Side-chain edits in a nanobody against a Bacteroidota monooxygenase

The target was antibiotic biosynthesis monooxygenase from Bacteroidota.

Target sequence: MIRIVKMTFKTEMIDQFIEVFEGAKPKIEALPGCSKVDLIQEINDPRIIMTQSIWESPEALEEYRHSELFKSTWAKTKILFDDKPQAWSLEKIR

Starting nanobody, numbered sequentially rather than by an antibody scheme: QVQLQESGGGLVQAGGSLRLSCTTSGRLDDDYAISWFRQAPGEEREFVGAIFGSSGSTDYADSVKGRFTISRDNAKNTFYLQMNSLKTEDTAVYYCAALVRRGRDPADWDLYWGQGTQVTVSS

Predicted complex (target, then binder):
Amino acid sequence: MIRIVKMTFKTEMIDQFIEVFEGAKPKIEALPGCSKVDLIQEINDPRIIMTQSIWESPEALEEYRHSELFKSTWAKTKILFDDKPQAWSLEKIR
Amino acid sequence: QVQLQESGGGLVQAGGSLRLSCTTSGRLDDDYAISWFRQAPGEEREFVGAIFGSSGSTDYADSVKGRFTISRDNAKNTFYLQMNSLKTEDTAVYYCAALVRRGRDPADWDLYWGQGTQVTVSS
């Protein structure tokens, strides 16, 4: 299962977000049911950054989203936003 | 709606201690985090630490580890930030915030903020 989280940051806060993500990435990837977490950025608007993560199941993602790691990371990240985030849980169908 | 009120800020000498309080009103389920943030003049708001509702465990920024301790008193709906070995760089407005799962999208977690309390550390 693929999880996409789209975030829009204040321009001056982009570097701070990347620092927060770099601290969290190895910890998230070490969780049961997580195999990969990447950052991808919009090529025309650098304020738009998405996490692309791979989870073995929707249940594994839900356990992460209630974890202390998630709550800590999200609180640090949410203060940096310039717009509301969006998220999708996706299945590869082809 | 969760409302938060900080108190206990003031002037303290470097090396001293101060305890901040954050009183919550409204309902908190077990699945929350209470976080402390601070903002120095001309700076962005930065994370200080958090306490988690389900376990009571804590997490701290590296800059305050070993000096600051977060605790709670559930009977009083109050959370504490004990600040020891204070440094002049700890001078800031301190905010408590509640990270709470809200509403129609269980993936959405919202932050509810207090108004802040000033801490000034003099040398």

All structures, and all gains and losses in binding, were computed rather than measured.

Step 1. Phe52His and Ser57Asp were made in the binder's CDR2, where Phe52 lay against target Glu68, Lys71 and Ser72, and Ser57 hydrogen-bonded to that glutamate. Our model suggested that the pair hindered recognition of the target, so the starting design remained the incumbent. His52 no longer reached Ser72, and Asp57 replaced the hydrogen bond with a negative charge beside Glu68. Reduced packing and charge repulsion may both have contributed.

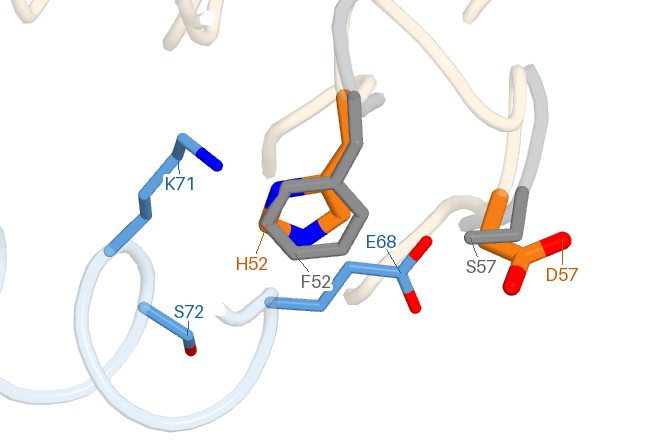
Phe52His and Ser57Asp, with old side chains in gray, new ones in orange, and target Glu68, Lys71 and Ser72 in blue. Dashes in these pictures mark polar contacts in a single prediction; the discussion ignores those that don't recur across predictions.

Step 2. Asp31Trp in CDR1 was combined with Phe52Asn. Binder Asp31 had formed a hydrogen bond to target His66 and a salt bridge to target Lys71. With these edits in place, predicted binding fell sharply. The variant could not be placed reliably, leaving its contacts unknown, but it had given up both a charge partner and an aromatic surface for Lys71.

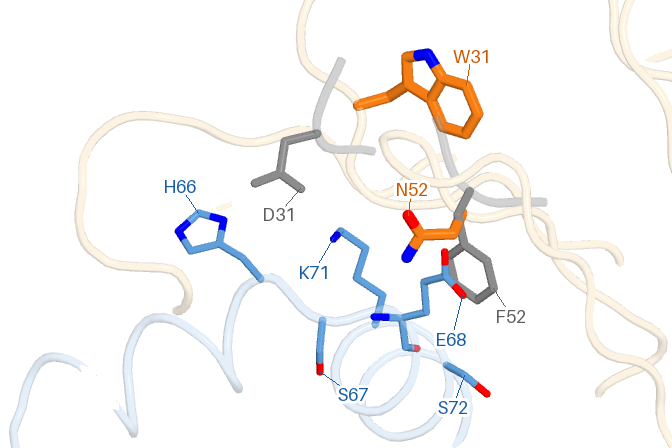
Phe52Asn and Asp31Trp overlaid on the earlier pose, near target His66, Glu68, Lys71 and Ser72.

Step 3. Asp31Tyr and Phe52Lys altered the same positions, while Pro106Glu changed a CDR3 residue that grazed target Arg65. Incorporating the three was predicted to reduce affinity. No dependable structure emerged. Tyrosine could not have kept the salt bridge, and a lysine near target Lys71 may have been unfavorable.

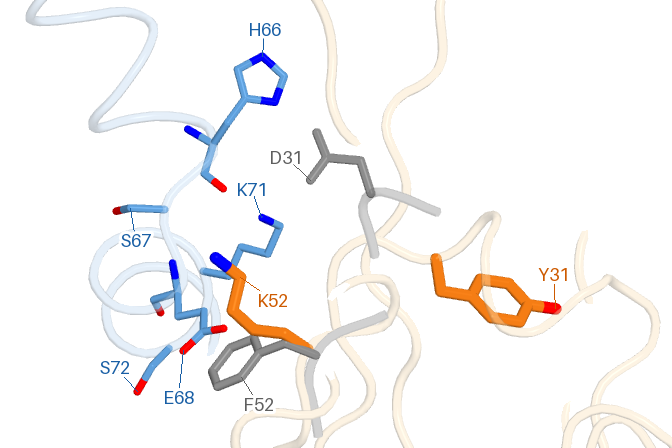
Phe52Lys and Asp31Tyr superimposed on the earlier pose, with target His66, Glu68, Lys71 and Ser72.

Step 4. Phe52His was paired with Ser57Lys, replacing the serine bonded to target Glu68 with a positive side chain. Computed affinity following these edits turned out lower. Binder Lys57 rested against Glu68 without forming a salt bridge, and His52 again missed target Ser72, although binder Glu44 no longer sat close to the like charge of target Glu12. Since opposite charges at position 57 fared similarly, the shared histidine or the lost hydrogen bond seemed a likelier cause than charge alone.

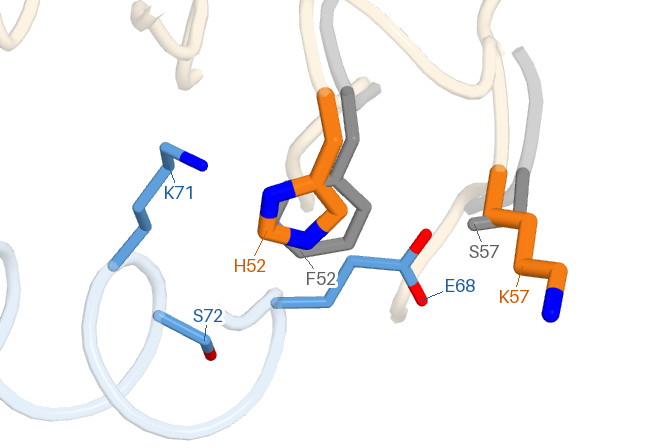
Phe52His and Ser57Lys beside target Glu68, Lys71 and Ser72.

Step 5. Phe52Ala and Ser57Arg replaced the same two neighbors of target Glu68. Predicted binding afterward was worse than that of the incumbent. The new pose was uncertain, but any attraction between arginine and Glu68 apparently did not make up for losing the ring and the hydroxyl.

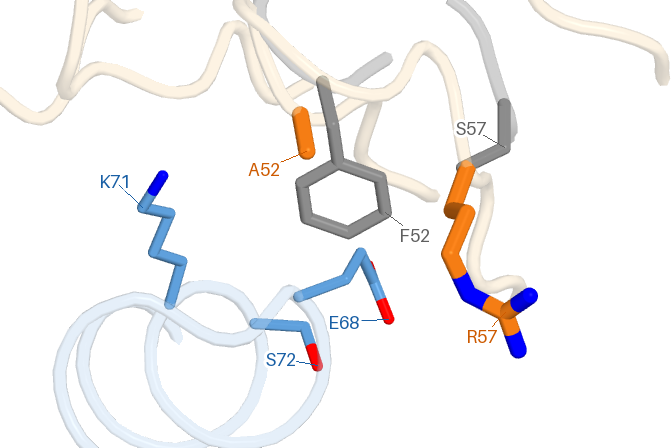
Phe52Ala and Ser57Arg with target Glu68, Lys71 and Ser72.

Step 6. Tyr32Trp enlarged a CDR1 residue in marginal contact with target Lys71, and Phe52Tyr added a hydroxyl to the ring lying on that lysine. Our model suggested that these edits impaired recognition. No reliable contacts were available to explain why. Both positions stayed aromatic, so at least one may have been sensitive to exact size or polarity.

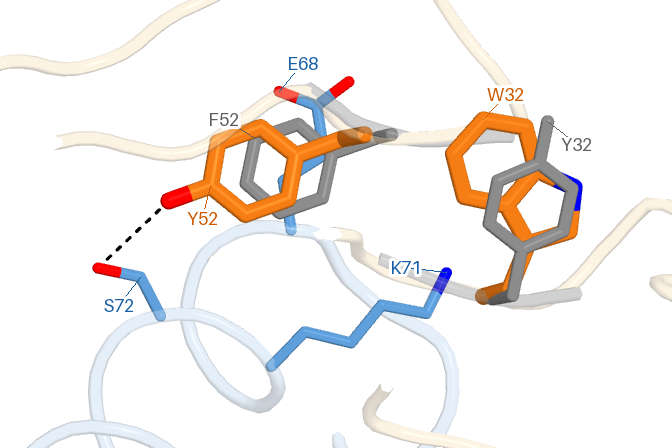
Phe52Tyr and Tyr32Trp near target Glu68, Lys71 and Ser72.

Step 7. Leu99Tyr, Asp110Trp and Leu111Tyr introduced aromatic rings into CDR3. Binder Leu99 had packed against target Lys71 and Leu111 against target Lys78, which Asp110 only brushed. With the rings in place, modelled binding dropped steeply, and no clear pose was found. Leucine suits the hydrocarbon stem of a lysine, and the larger side chains may have crowded this helix.

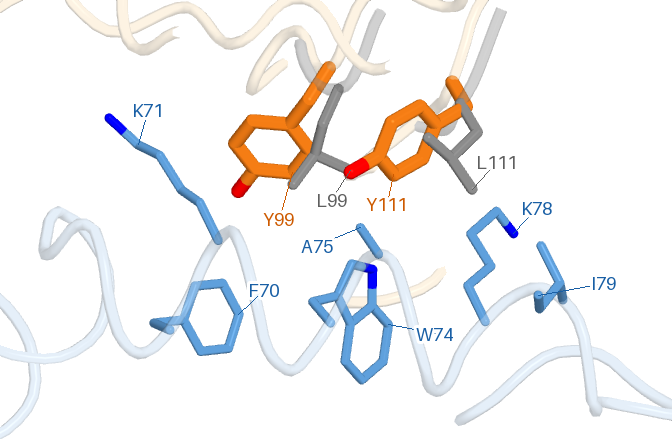
Leu99Tyr and Leu111Tyr alongside target Lys71, Trp74, Ala75, Lys78 and Ile79.

Step 8. Asp108Tyr and Trp109Phe changed adjacent CDR3 residues. Asp108 had lightly touched target Arg65, whereas Trp109 nestled against target His66, Phe70 and Lys71 and made a backbone hydrogen bond to target Trp74. Incorporating the pair was predicted to reduce affinity greatly. The new contacts were unresolved. Phenylalanine plausibly filled the site less well than tryptophan, though the tyrosine could also have been responsible.

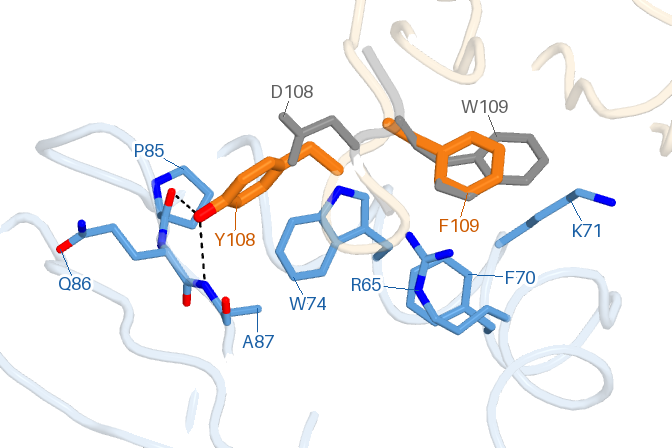
Trp109Phe and Asp108Tyr with target Arg65, Phe70, Lys71, Trp74 and Pro85 to Ala87.

Step 9. Asp59Gln, Leu99Val and Arg101Thr were made together. Binder Asp59 had bonded to target Ser72 and Lys76, Leu99 had leaned on target Lys71, and Arg101 had engaged target Glu62 and His66. Computed affinity turned out far lower. Although the variant had no trustworthy pose, its neutral side chains could not have preserved the salt bridges to Lys76 and Glu62, a probable cost.

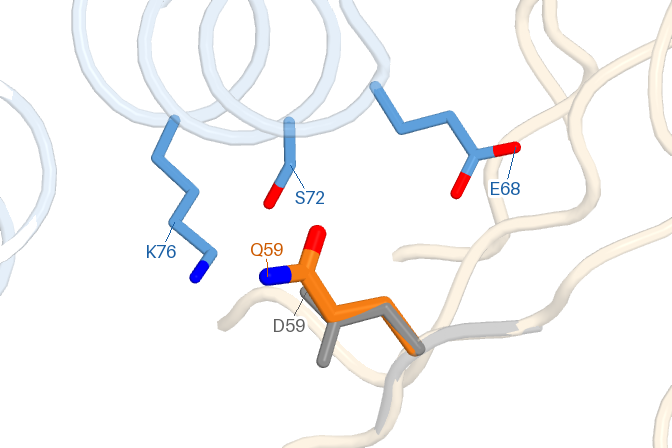
Asp59Gln overlaid on the earlier pose, near target Glu68, Ser72 and Lys76.

Step 10. Phe52Arg and Ser57Glu put charges in place of the ring and hydroxyl that contacted target Glu68. Predicted binding after these edits was much worse than that of the incumbent, and the geometry remained unsettled. Glutamate may have repelled Glu68, while arginine may have been a poor substitute for the nonpolar ring.

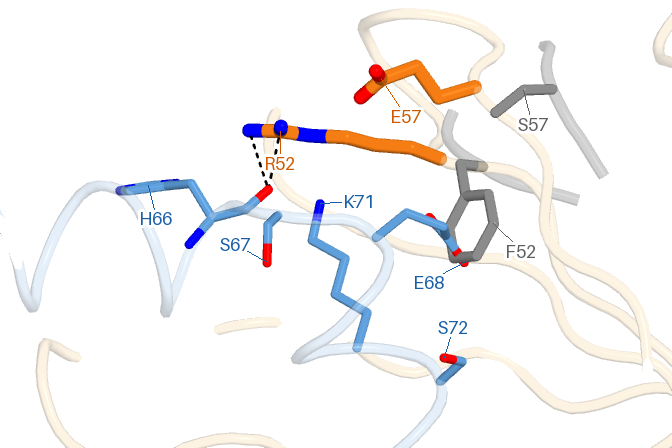
Phe52Arg and Ser57Glu beside target His66, Glu68, Lys71 and Ser72.

Step 11. Asp31Arg reversed the charge paired with target Lys71, and Tyr32Gly removed a ring at the edge of the same contact. Our model suggested that the edits hindered recognition. Without a reliable complex, repulsion from Lys71 and a more flexible CDR1 remained only possible explanations.

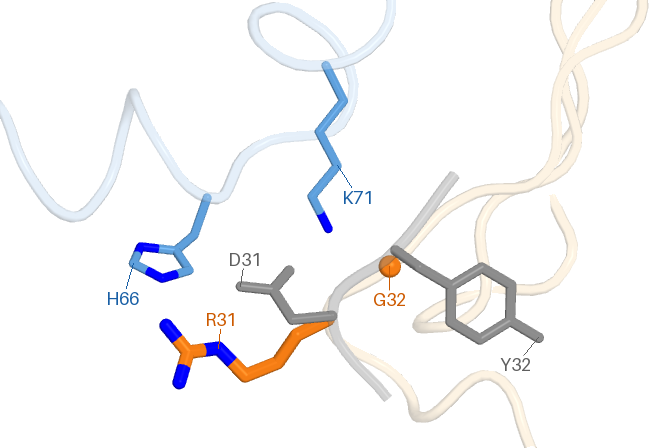
Asp31Arg and Tyr32Gly with target His66 and Lys71.

Step 12. Asp31Tyr and Arg101Leu replaced the binder residues hydrogen-bonded to target His66, and Ala107Gly trimmed one that skimmed target Arg3. With all three in place, predicted binding fell heavily. The variant's placement was unclear, but it lacked the charges that had paired with target Lys71 and Glu62, which probably mattered.

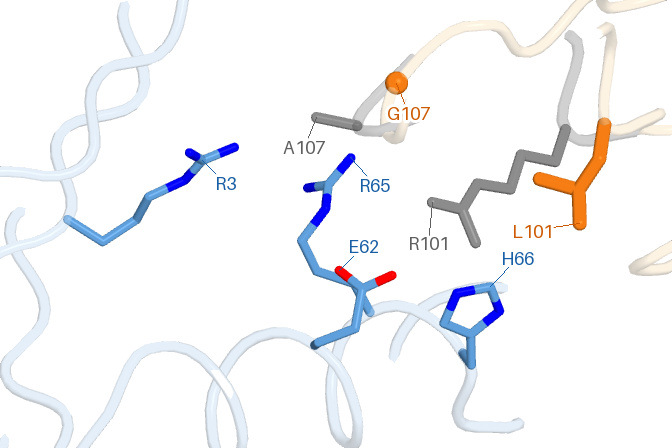
Ala107Gly and Arg101Leu superimposed on the earlier pose, with target Arg3, Glu62, Arg65 and His66.

Step 13. Phe52Arg and Trp109Arg exchanged aromatic residues that both packed against target Lys71. Incorporating the arginines was predicted to cut affinity severely. No pose could be trusted, although trading broad ring surfaces for positive charges around a lysine offered a reasonable explanation.

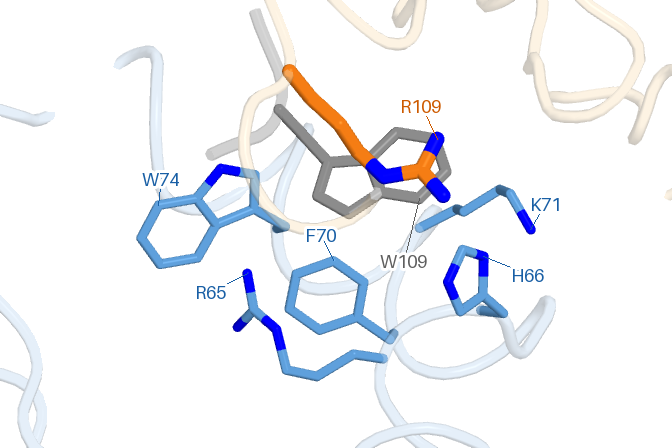
Trp109Arg overlaid on the earlier pose, among target Arg65, His66, Phe70, Lys71 and Trp74.

Step 14. Asp31Tyr and Arg101Thr again replaced the polar partners of target His66, this time leaving binder Ala107 alone. Modelled affinity following the pair turned out far lower, with no well-defined complex. The resemblance to step 12 suggested that the bonds made by Asp31, Arg101 or both were important.

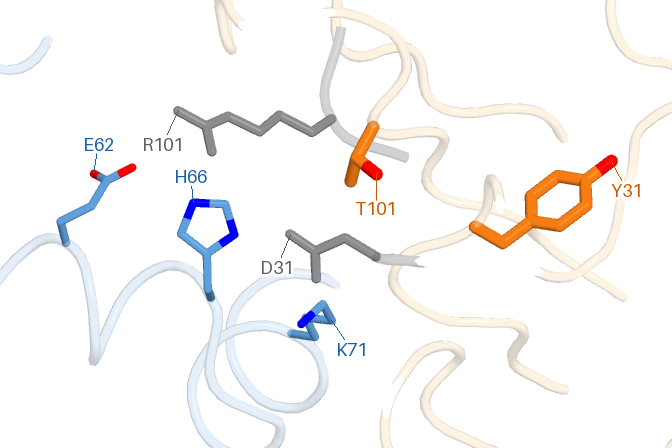
Arg101Thr and Asp31Tyr laid over the earlier pose, near target Glu62, His66 and Lys71.

Step 15. Asp105Glu and Ala107Pro were made in CDR3. Asp105 had no persistent target contact, and Ala107 only just reached target Arg3. Predicted binding after these edits was better than that of the incumbent, and both were carried forward. Neither new residue touched the target steadily, but binder Trp109 gained packing against target Arg65. The benefit was therefore probably indirect, perhaps through proline restricting the loop, although the two edits were not separated.

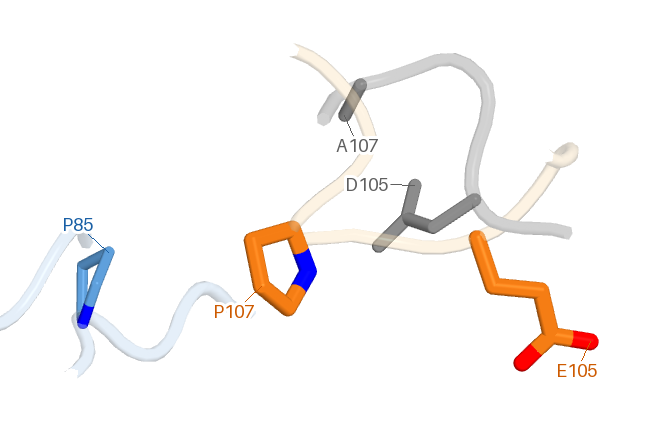
Ala107Pro and Asp105Glu near target Pro85, with the earlier binder laid over the variant's pose.

Step 16. Ser54Ile and Pro106Asp were applied to the new incumbent, in which Ser54 grazed target Glu68 and Pro106 rested on target Ala87. Our model suggested that the pair enhanced recognition, and both edits were kept. Ile54 made no lasting contact, while Asp106 formed a backbone hydrogen bond to target Arg65. Binder Pro107 now packed against target Gln86 and Ala87, and binder Asp108 hydrogen-bonded to target Trp74. In exchange, Arg65 lost its salt bridge with Asp108 and its packing with binder Trp109, and binder Asp31 stopped packing against target His66. A reseated CDR3 may have outweighed these losses, but a contribution from Ile54 could not be excluded.

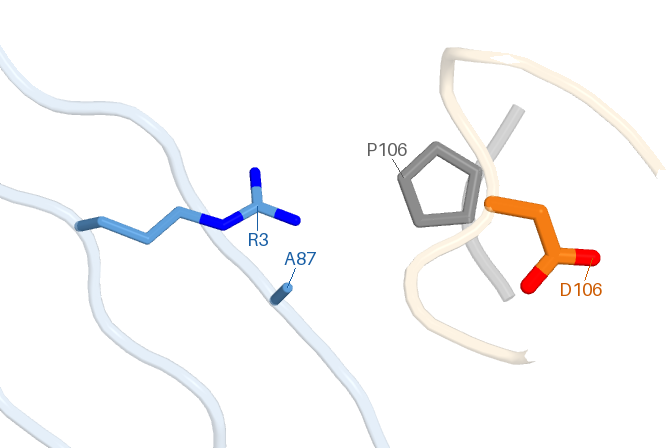
Pro106Asp with target Arg3 and Ala87.

Step 17. Asp30Ser, Ser55Thr and Ser57Gly were combined. Binder Asp30 had no stable target contact, whereas Ser55 and Ser57 both hydrogen-bonded to target Glu68. With these edits in place, predicted binding rose, and all three were retained. Thr55 kept its hydrogen bond and added packing against Glu68, while Ser30 and Gly57 made no steady contact. Threonine's extra methyl group may have helped, and the bond from position 57 appeared dispensable in this combination.

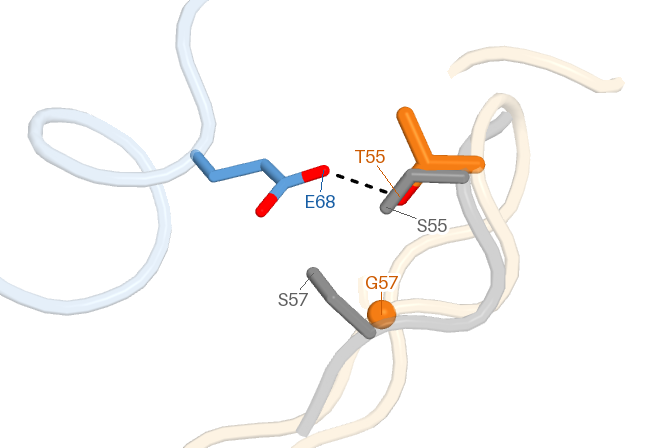
Ser55Thr and Ser57Gly beside target Glu68.

The best design came from step 17 and was predicted to bind far better than the start, with a confidently modelled interface. It carried Asp30Ser, Ser54Ile, Ser55Thr, Ser57Gly, Asp105Glu, Pro106Asp and Ala107Pro.

Final sequence: QVQLQESGGGLVQAGGSLRLSCTTSGRLDSDYAISWFRQAPGEEREFVGAIFGITGGTDYADSVKGRFTISRDNAKNTFYLQMNSLKTEDTAVYYCAALVRRGREDPDWDLYWGQGTQVTVSS

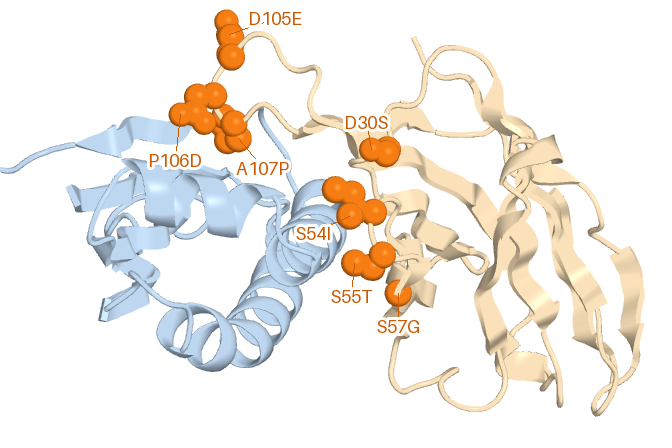
The whole final complex, with the target in pale blue, the binder in pale orange and side chains that differ from the start as orange spheres.

The predictions favored a binder that surrounded target Lys71 with nonpolar surface from Ala33, Phe52, Leu99 and Trp109 and met its charge with Asp31. Complementary charges flanked this core, with binder Arg101 at target Glu62 and binder Asp59 at target Lys76, while a small hydroxyl-bearing residue at binder position 55 suited target Glu68. Binder Leu111 and the unedited framework aromatics Phe37, Phe47 and Trp113 covered target Ala75, Lys76, Lys78 and Ile79. The favored CDR3 also combined acidic residues with a proline. In the final model, its Asp106 formed salt bridges to target Arg3 and Arg65, Asp108 again paired with Arg65, and Pro107 lay against target Trp74 and Pro85 to Ala87.

The predictions disfavored every combination that replaced binder Asp31, Phe52, Leu99, Arg101 or Trp109, or put a charge at position 57, although none of these edits was tested alone. They favored preserving the aromatic core and its salt bridges while adjusting the margins, at binder positions 54, 55 and 57 and from 105 to 107.